# Reworking an antibody interface against a PqqD family chaperone

The starting design was an antibody Fv whose heavy chain (HC) and light chain (LC) sat across a largely helical face of the target, an HPr-rel-A system PqqD family peptide chaperone from a Leptospiraceae bacterium.

Target sequence: MSYSYLKNLAFSDSGFLFDPGTGSTYTVNETGLFILNLLKINKEQNEIIQLLLEEYETTKEQAERDFSDLIIQLKSLRLIK

Starting design: VH: DVQLQESGPSLVKPSQTLSLTCSVTGDSVTSHPWSWIRKFPGNRLEYMGYVDSAGDTLYNPSLKSRISITRDTSKNQYYLDLNSVTTEDTATYYCANRAKGYWGQGTLVTVSA VL: DIVLTQSPATLSVTPGNSVSLSCRASQSVIFMLHWYQQKSHESPRLLIKAVSKLMSGIPSRFSGSGSGTDFTLSINSVETEDFGMYFCQQVVNLISTFGGGTKLEIK

The predicted pose of the binder on its target:
């Protein structure tokens, strides 16, 4: 699975991420942190979208956009493949 | 304010179908996932399942052959049907909005011959 | 299924004292754990969402902590209105599960 590298990251409750393998740091917003934690435990996209709808006042369209935006960022940072 | 009210029979005989209605006011049954949860004697809670905003359902695997959750958007109601009940289905039944933590008052259903 | 084990089953306390209620998960629920209060003849009321997020209208003497598999609900200076049942709920799965509850009663 392309998400396996996320298990190497150190996460803070504030959305601060640290990669001990590269020394790099990153930040994510609350929704991004929610999605990342679920990816880290191998939740599938459809399940993550449904969980976002249940936890936040959001639409399916916005939740799908938030997920897609995060995936694009993670790929550009080479944190997923 | 969102209010949920359960209604239906308080006594059901074994092998029959338990049928309950949840009436929703202050929100739409198409806006959120809407759940059924039951509380057994002895305070054990069981999440039974939900119907989502698109009308799709997900059921607890322990109940999936017996449970059906449906809705009527024109009445702003959703329903629980639980088939082939036994005395072990005696419980207080709640409708709930999981995300916001709103629960109905609950209705006690006793399954007895 | 994710099993949530609450302890103690019953907790007797004199008003004014502080208490802690435990919830342990059989596998990680990360931070996706809620706490409910249910008083006699009432519906469950959501107290705390996502481990530590206090719901609007809930007194600040309630707080939550923990992560992963071990969680605590704390009540600082218990008041007589706090007696009742307390349940934890994991919401990491779409079909969630609840703990067996802790009864908070007057000593």
């Amino acid at each position: 699975m392309s998400y396996s590298y996320l298990k190497n990251l150190a996460f803070s409750d504030s959305g601060f991420l640290f990669d001990p393998g590269t020394g790099s740091t990153y930040t994510v917003n609350e929704t991004g942190l929610f999605i990342l934690n679920l990816l880290k435990i191998n939740k599938e996209q459809n399940e993550i979208i449904q969980l976002l709808l249940e936890e936040y006042e959001t639409t399916k369209e916005q939740a799908e956009r938030d997920f897609s935006d995060l995936i694009i960022q993670l790929k550009s940072l080479r944190l997923i493949k | 304010d969102v209010q949920l009210q359960e209604s239906g029979p308080s006594l059901v005989k074994p092998s029959q179908t338990l049928s309950l209605t949840c009436s929703v006011t202050g929100d739409s049954v198409t806006s959120h996932p809407w759940s059924w949860i039951r509380k057994f004697p002895g305070n054990r809670l069981e999440y039974m399942g939900y119907v989502d905003s698109a009308g799709d359902t997900l059921y607890n695997p322990s109940l999936k052959s017996r449970i059906s959750i449906t809705r009527d958007t024109s009445k702003n109601q959703y329903y629980l049907d639980l088939n082939s009940v036994t005395t072990e289905d005696t419980a207080t039944y709640y409708c709930a909005n999981r995300a916001k933590g709103y629960w109905g008052q609950g209705t006690l259903v006793t399954v007895s011959a | 299924d994710i099993v949530l084990t609450q302890s103690p089953a019953t907790l007797s306390v004199t008003p004014g004292n502080s208490v802690s209620l435990s919830c342990r998960a059989s596998q990680s629920v990360i931070f996706m754990l809620h706490w409910y209060q249910q008083k006699s003849h009432e519906s469950p009321r959501l107290l705390i969402k996502a481990v530590s997020k206090l719901m609007s209208g809930i007194p600040s003497r309630f707080s939550g902590s923990g992560s992963g598999t071990d969680f605590t609900l704390s009540i600082n200076s218990v008041e007589t209105e706090d007696f009742g049942m307390y349940f934890c709920q994991q919401v990491v799965n779409l079909i969630s599960t609840f703990g067996g509850g802790t009864k908070l009663e007057i000593k």

HC Pro33, Arg98 and Ala99 gathered around target Glu54, while LC Ile30, Phe31 and Met32 covered target Phe34, Asn37, Leu38 and Ile41. Four salt bridges reached target glutamates: HC Arg98 to Glu54, HC Lys100 to Glu57, LC Lys49 to Glu55 and LC Lys53 to Glu30. Numbering is sequential along each chain.

The structures and binding outcomes here are all predictions, with no measurements behind them. Each step was built on, and compared with, the best design so far, called the reference.

## Step 1: LC Leu94Phe

LC Leu94Phe is expected to hurt binding. Leucine lay against target Glu47, Gln50 and Leu51, and phenylalanine met the same three. The contacts alone don't explain the loss, though a rigid ring may have fitted this helix less well. Leucine stayed.

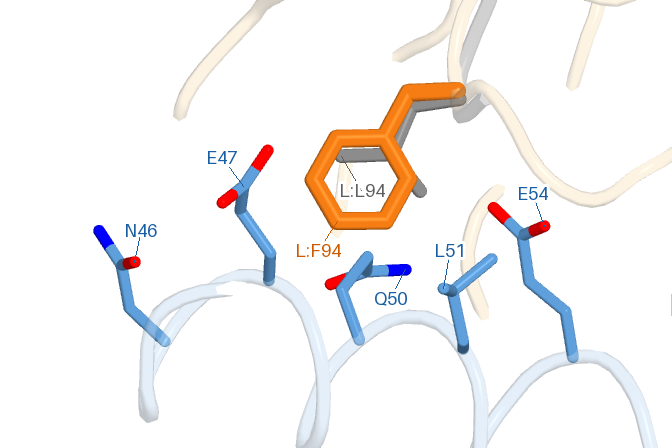
LC Leu94Phe, with the old side chain gray, the new one orange, and target residues including Glu47, Gln50 and Leu51 blue. Each close-up shows one of several predicted models, with close polar atoms joined by dashes; some don't hold up in repeat predictions, and the text doesn't count them.

## Step 2: HC Tyr50Gln, LC Val92Thr

Together, HC Tyr50Gln and LC Val92Thr are expected to hurt. Glutamine hydrogen-bonded to target Glu54, which tyrosine had only grazed, and threonine kept the backbone hydrogen bond to target Lys43. Losing nonpolar surface perhaps outweighed the new bond. Neither swap was kept.

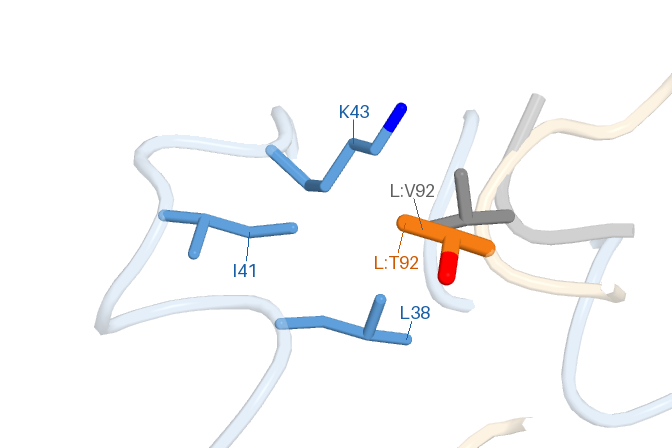
LC Val92Thr beside target Leu38, Ile41 and Lys43.

## Step 3: HC Arg98Phe, LC Val91Gly, LC Asn93Thr

Little change is expected from HC Arg98Phe with LC Val91Gly and Asn93Thr. Arginine's salt bridge to target Glu54 disappeared, as did asparagine's hydrogen bond to target Lys43, while LC position 91 remained marginal. Elsewhere, LC Lys49 settled against target Glu55 and LC Phe31 left target Phe34. Why the losses cost so little was unclear, and the reference stood.

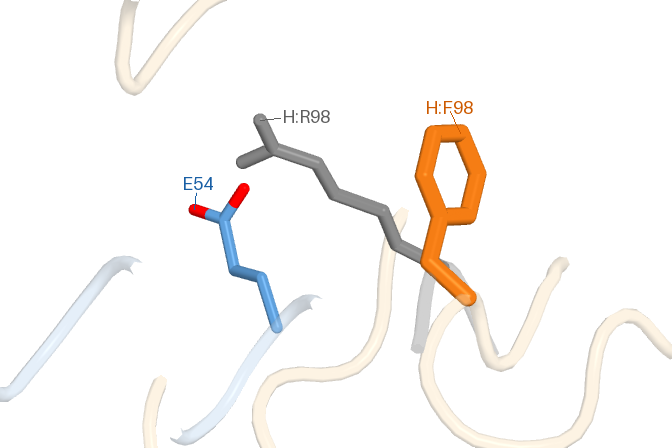
HC Arg98Phe near target Glu54, with the old binder overlaid on the new pose.

## Step 4: HC Asp52Asn, HC Lys100Gly

The pair HC Asp52Asn and Lys100Gly is expected to hurt. Asparagine, like aspartate, only brushed the target around Gln50. Glycine gave up the salt bridge to target Glu57 and may have loosened the loop, making it the likelier cause. Both were discarded.

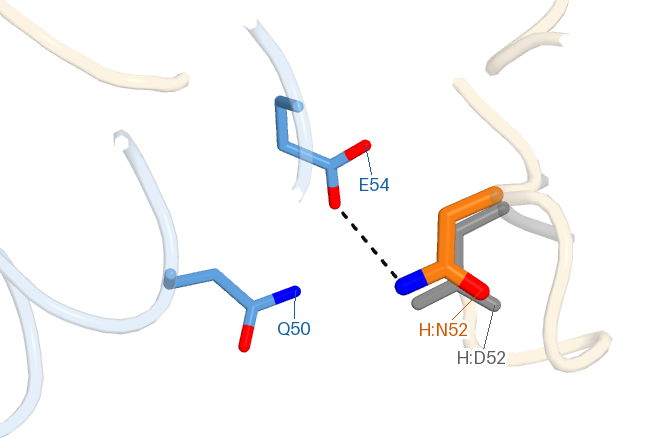
HC Asp52Asn near target Gln50 and Glu54, with the old binder overlaid.

## Step 5: HC Ala99Gln, HC Lys100Leu, LC Phe31Gly

Combining HC Ala99Gln and Lys100Leu with LC Phe31Gly is also expected to hurt. Glutamine barely reached target Glu54, leucine lost the charge pairing with target Glu57, and glycine left target Phe34 and Asn37 without the ring that had covered them. New contact between LC Ile30 and target Leu38 apparently could not compensate, so the starting design remained the reference.

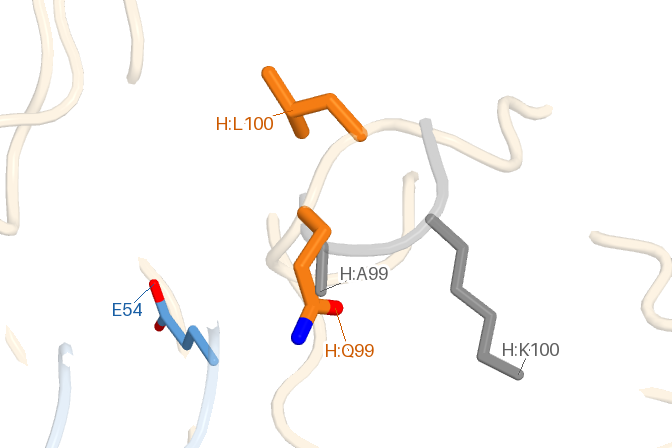
HC Ala99Gln and Lys100Leu with target Glu54, the old binder superimposed.

## Step 6: HC Pro33Val, HC Asp52Tyr, HC Ala99Pro

HC Pro33Val, Asp52Tyr and Ala99Pro are expected to help as a set. Valine kept contact with target Glu54 and added Leu53. Tyrosine lay against target Gln50 and Leu53 and hydrogen-bonded to Gln50, which aspartate had scarcely reached. Proline met target Tyr56 and Glu57, whereas alanine had met Glu54.

Covering target Leu53 and removing a negative charge near an acidic surface plausibly outweighed LC Phe31 slipping off target Phe34. No swap could be credited alone, and all three entered the reference.

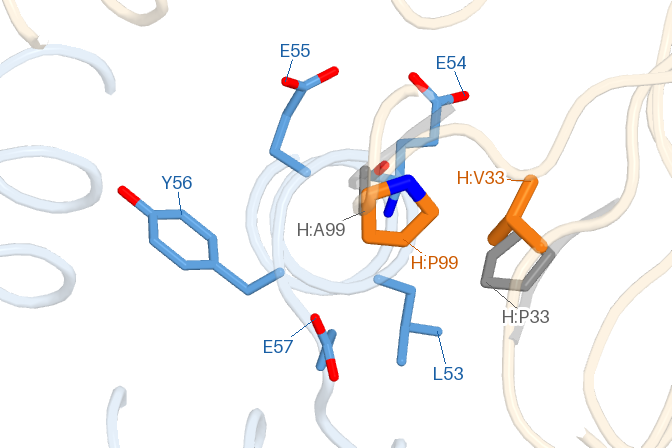
HC Ala99Pro and Pro33Val along target Leu53 through Glu57, with the old binder overlaid.

## Step 7: HC Pro99Phe, LC Ser52Lys

HC Pro99Phe plus LC Ser52Lys is expected to hurt. Phenylalanine retained target Tyr56 and Glu57, added Glu55, and made a main-chain hydrogen bond with Glu54. Lysine formed a salt bridge with target Asp13, which serine had hardly touched. However, HC Lys100 no longer rested on target Glu57. That loss, or losing proline's rigidity, may have mattered more than the gains. The pair was dropped.

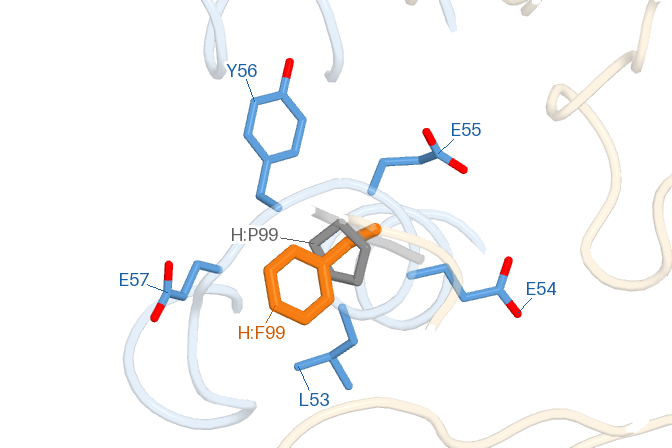
HC Pro99Phe beside target Glu54, Glu55, Tyr56 and Glu57.

## Step 8: HC Ser53Gln, LC Val92Ile

Pairing HC Ser53Gln with LC Val92Ile is expected to help. Serine had only skimmed target Leu53, but the longer glutamine hydrogen-bonded to the backbone of target Thr58. Isoleucine preserved the backbone bond to target Lys43 and added nonpolar contact with target Ile41.

Nearby, HC Tyr52 switched its hydrogen bond from target Gln50 to Glu54, HC Tyr50 lost its own bond to that glutamate, and HC Pro99 moved against it. Extra reach at either swapped position could explain the gain, and both were carried forward.

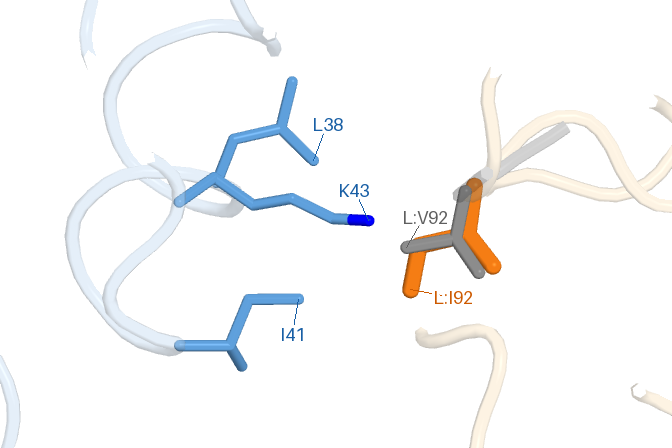
LC Val92Ile with target Leu38, Ile41 and Lys43.

## Step 9: HC Pro99Leu

HC Pro99Leu is expected to make little difference. Leucine covered target Glu55, Tyr56 and Glu57 as proline had, but missed Glu54. HC His32 gained a hydrogen bond to target Glu57, perhaps offsetting contacts lost by HC Lys100 and LC Lys49. Proline remained.

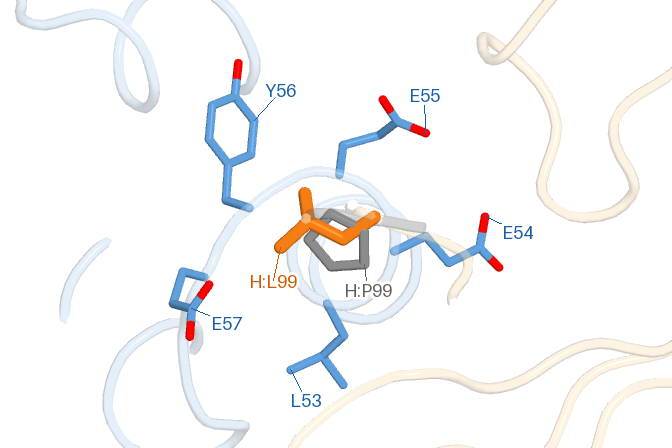
HC Pro99Leu along target Leu53 through Glu57.

## Step 10: LC Phe31Ile

LC Phe31Ile is expected neither to help nor to hurt. In the reference, phenylalanine by now leaned on target Asp13, whereas isoleucine touched target Leu33. This looked like an even trade, and it was not adopted.

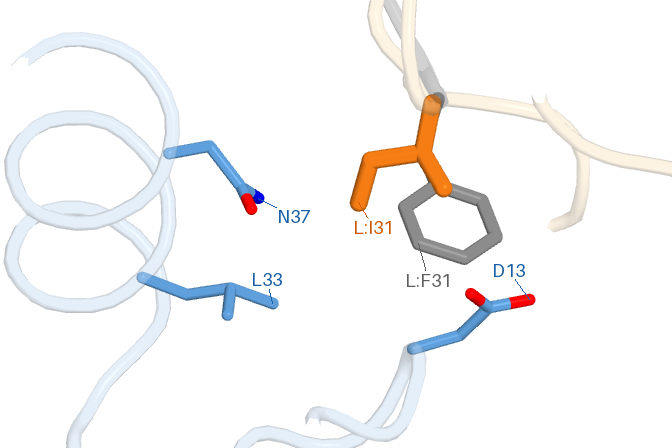
LC Phe31Ile among target Asp13, Leu33 and Asn37.

## Step 11: LC Phe31Tyr

The single swap LC Phe31Tyr is expected to help. The ring left target Asp13 for Leu33 and Asn37, and tyrosine hydrogen-bonded to the backbone of target Phe34. Since isoleucine had reached Leu33 without benefit, the advantage probably came from a hydroxyl that anchored the ring along the helix. Tyrosine joined the reference.

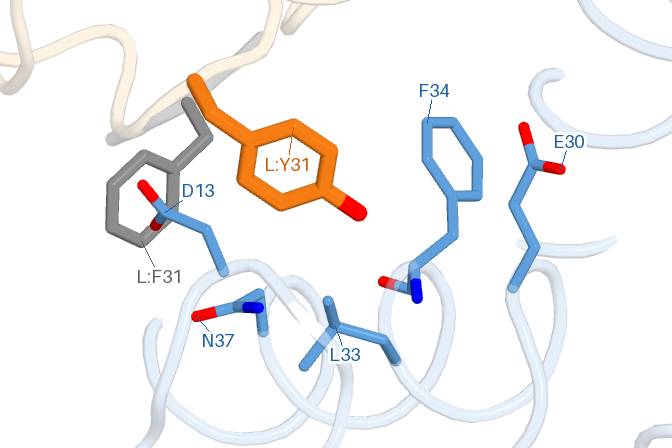
LC Phe31Tyr with target Asp13, Leu33, Phe34 and Asn37.

## Step 12: LC Ile92Ala

No real change is expected from LC Ile92Ala. Alanine lost target Ile41 but kept the bond to target Lys43, which needed only its backbone. Several contacts around target Glu54 and Glu55 lapsed, while HC Lys100 and LC Lys49 gained salt bridges. Isoleucine stayed, although its extra bulk seemed dispensable.

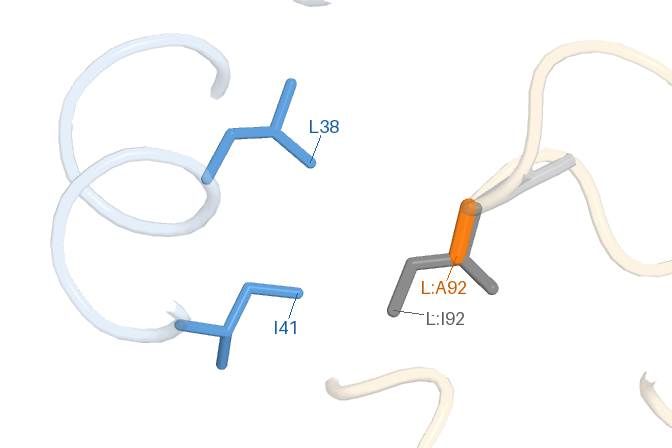
LC Ile92Ala facing target Leu38 and Ile41.

## Step 13: HC Asp56Glu

HC Asp56Glu is expected to be neutral. Aspartate had just brushed target Gln50, and the longer glutamate formed a salt bridge with target Lys60. Such pairs often barely repay the cost of displacing water, which may have applied here. The reference was unchanged.

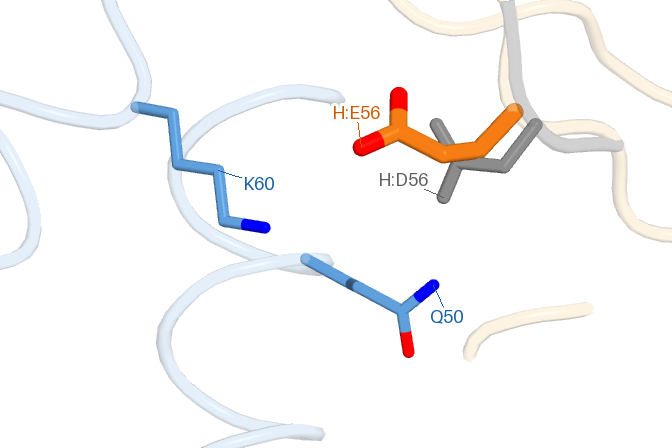
HC Asp56Glu near target Gln50 and Lys60.

## Step 14: LC Tyr31Arg, LC Lys49Ala, LC Ile92Thr

LC Tyr31Arg, Lys49Ala and Ile92Thr together are expected to hurt badly. Arginine abandoned target Leu33, Phe34 and Asn37 for a salt bridge with Asp13. Alanine lost lysine's hydrogen bond to the backbone of target Glu55, while threonine kept isoleucine's contacts. The first two swaps were thus the likelier culprits. Gains elsewhere, including a salt bridge from HC Lys100 to target Glu57, did not rescue the set, and it was rejected.

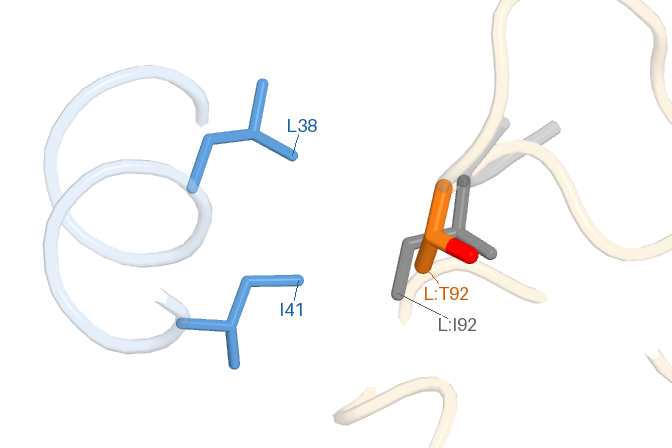
LC Ile92Thr beside target Leu38 and Ile41.

## Step 15: LC Ile30Leu, LC Val91Leu

Introducing LC Ile30Leu and Val91Leu is expected to hurt. The first still met target Asn37 and Ile41, and the second still met target Glu55, so the contacts offered no explanation. Beta-branched side chains may have supported these loops better, and both originals stayed.

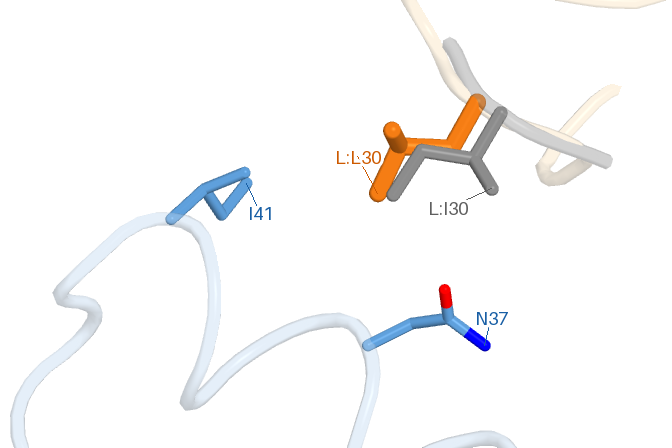
LC Ile30Leu next to target Asn37 and Ile41.

## Step 16: HC Tyr50His, HC Tyr52Pro

With HC Tyr50His and Tyr52Pro, binding is expected to stay about level. Proline surrendered most of tyrosine's contact with target Gln50, Leu53 and Glu54, and HC His32 and LC Tyr31 also lost some contact. Histidine, however, took over hydrogen bonding to target Glu54, and HC Gln53 moved onto target Leu53, possibly compensating. Neither swap was retained.

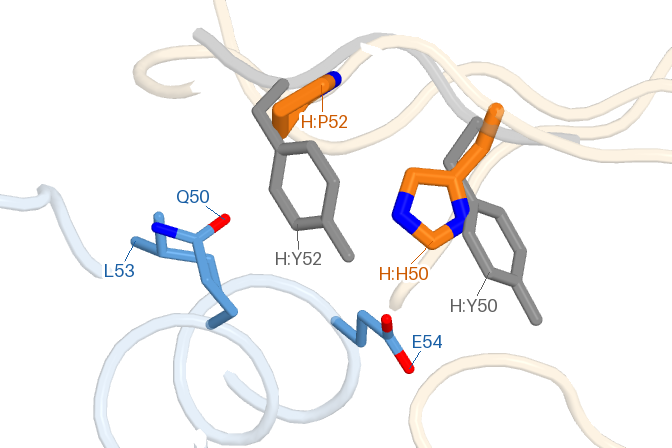
HC Tyr52Pro and Tyr50His with target Gln50, Leu53 and Glu54.

## The resulting design

The best design was the reference from step 11: VH: DVQLQESGPSLVKPSQTLSLTCSVTGDSVTSHVWSWIRKFPGNRLEYMGYVYQAGDTLYNPSLKSRISITRDTSKNQYYLDLNSVTTEDTATYYCANRPKGYWGQGTLVTVSA VL: DIVLTQSPATLSVTPGNSVSLSCRASQSVIYMLHWYQQKSHESPRLLIKAVSKLMSGIPSRFSGSGSGTDFTLSINSVETEDFGMYFCQQVINLISTFGGGTKLEIK

It carried HC Pro33Val, Asp52Tyr, Ser53Gln and Ala99Pro, plus LC Phe31Tyr and Val92Ile. Together these are expected to help greatly relative to the start, and the interface was predicted with confidence.

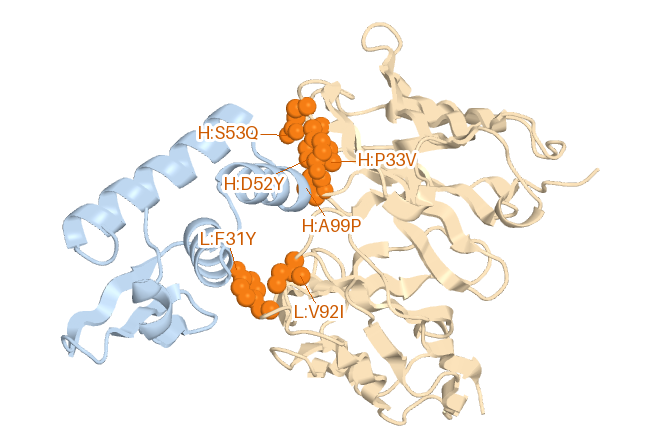
The final complex, with the target pale blue, the binder pale orange and the changed side chains as orange spheres.

## What this target wants

On the light chain, the predictions favored Tyr31 against target Leu33, Phe34 and Asn37, the only gain traced to a single swap. Nonpolar LC Ile30, Met32 and Leu94 covered the neighboring helical surface. LC position 92 held target Lys43 through its backbone and accepted either isoleucine or alanine.

On the heavy chain, they favored Val33 and Tyr52 over target Leu53 and Glu54, Gln53 reaching the Thr58 backbone, and proline or leucine at position 99 against target Tyr56. These gains came in groups, and HC Tyr52 was replaceable when histidine occupied HC position 50.

The target's glutamates were met by basic HC Arg98, HC Lys100, LC Lys49 and LC Lys53, although the arginine was expendable in one combination. The predictions argued against combinations that removed HC Lys100 or LC Lys49, against phenylalanine at LC position 94, and against leucines at both LC positions 30 and 91. They gave no support to chasing peripheral salt bridges with target Asp13 or Lys60.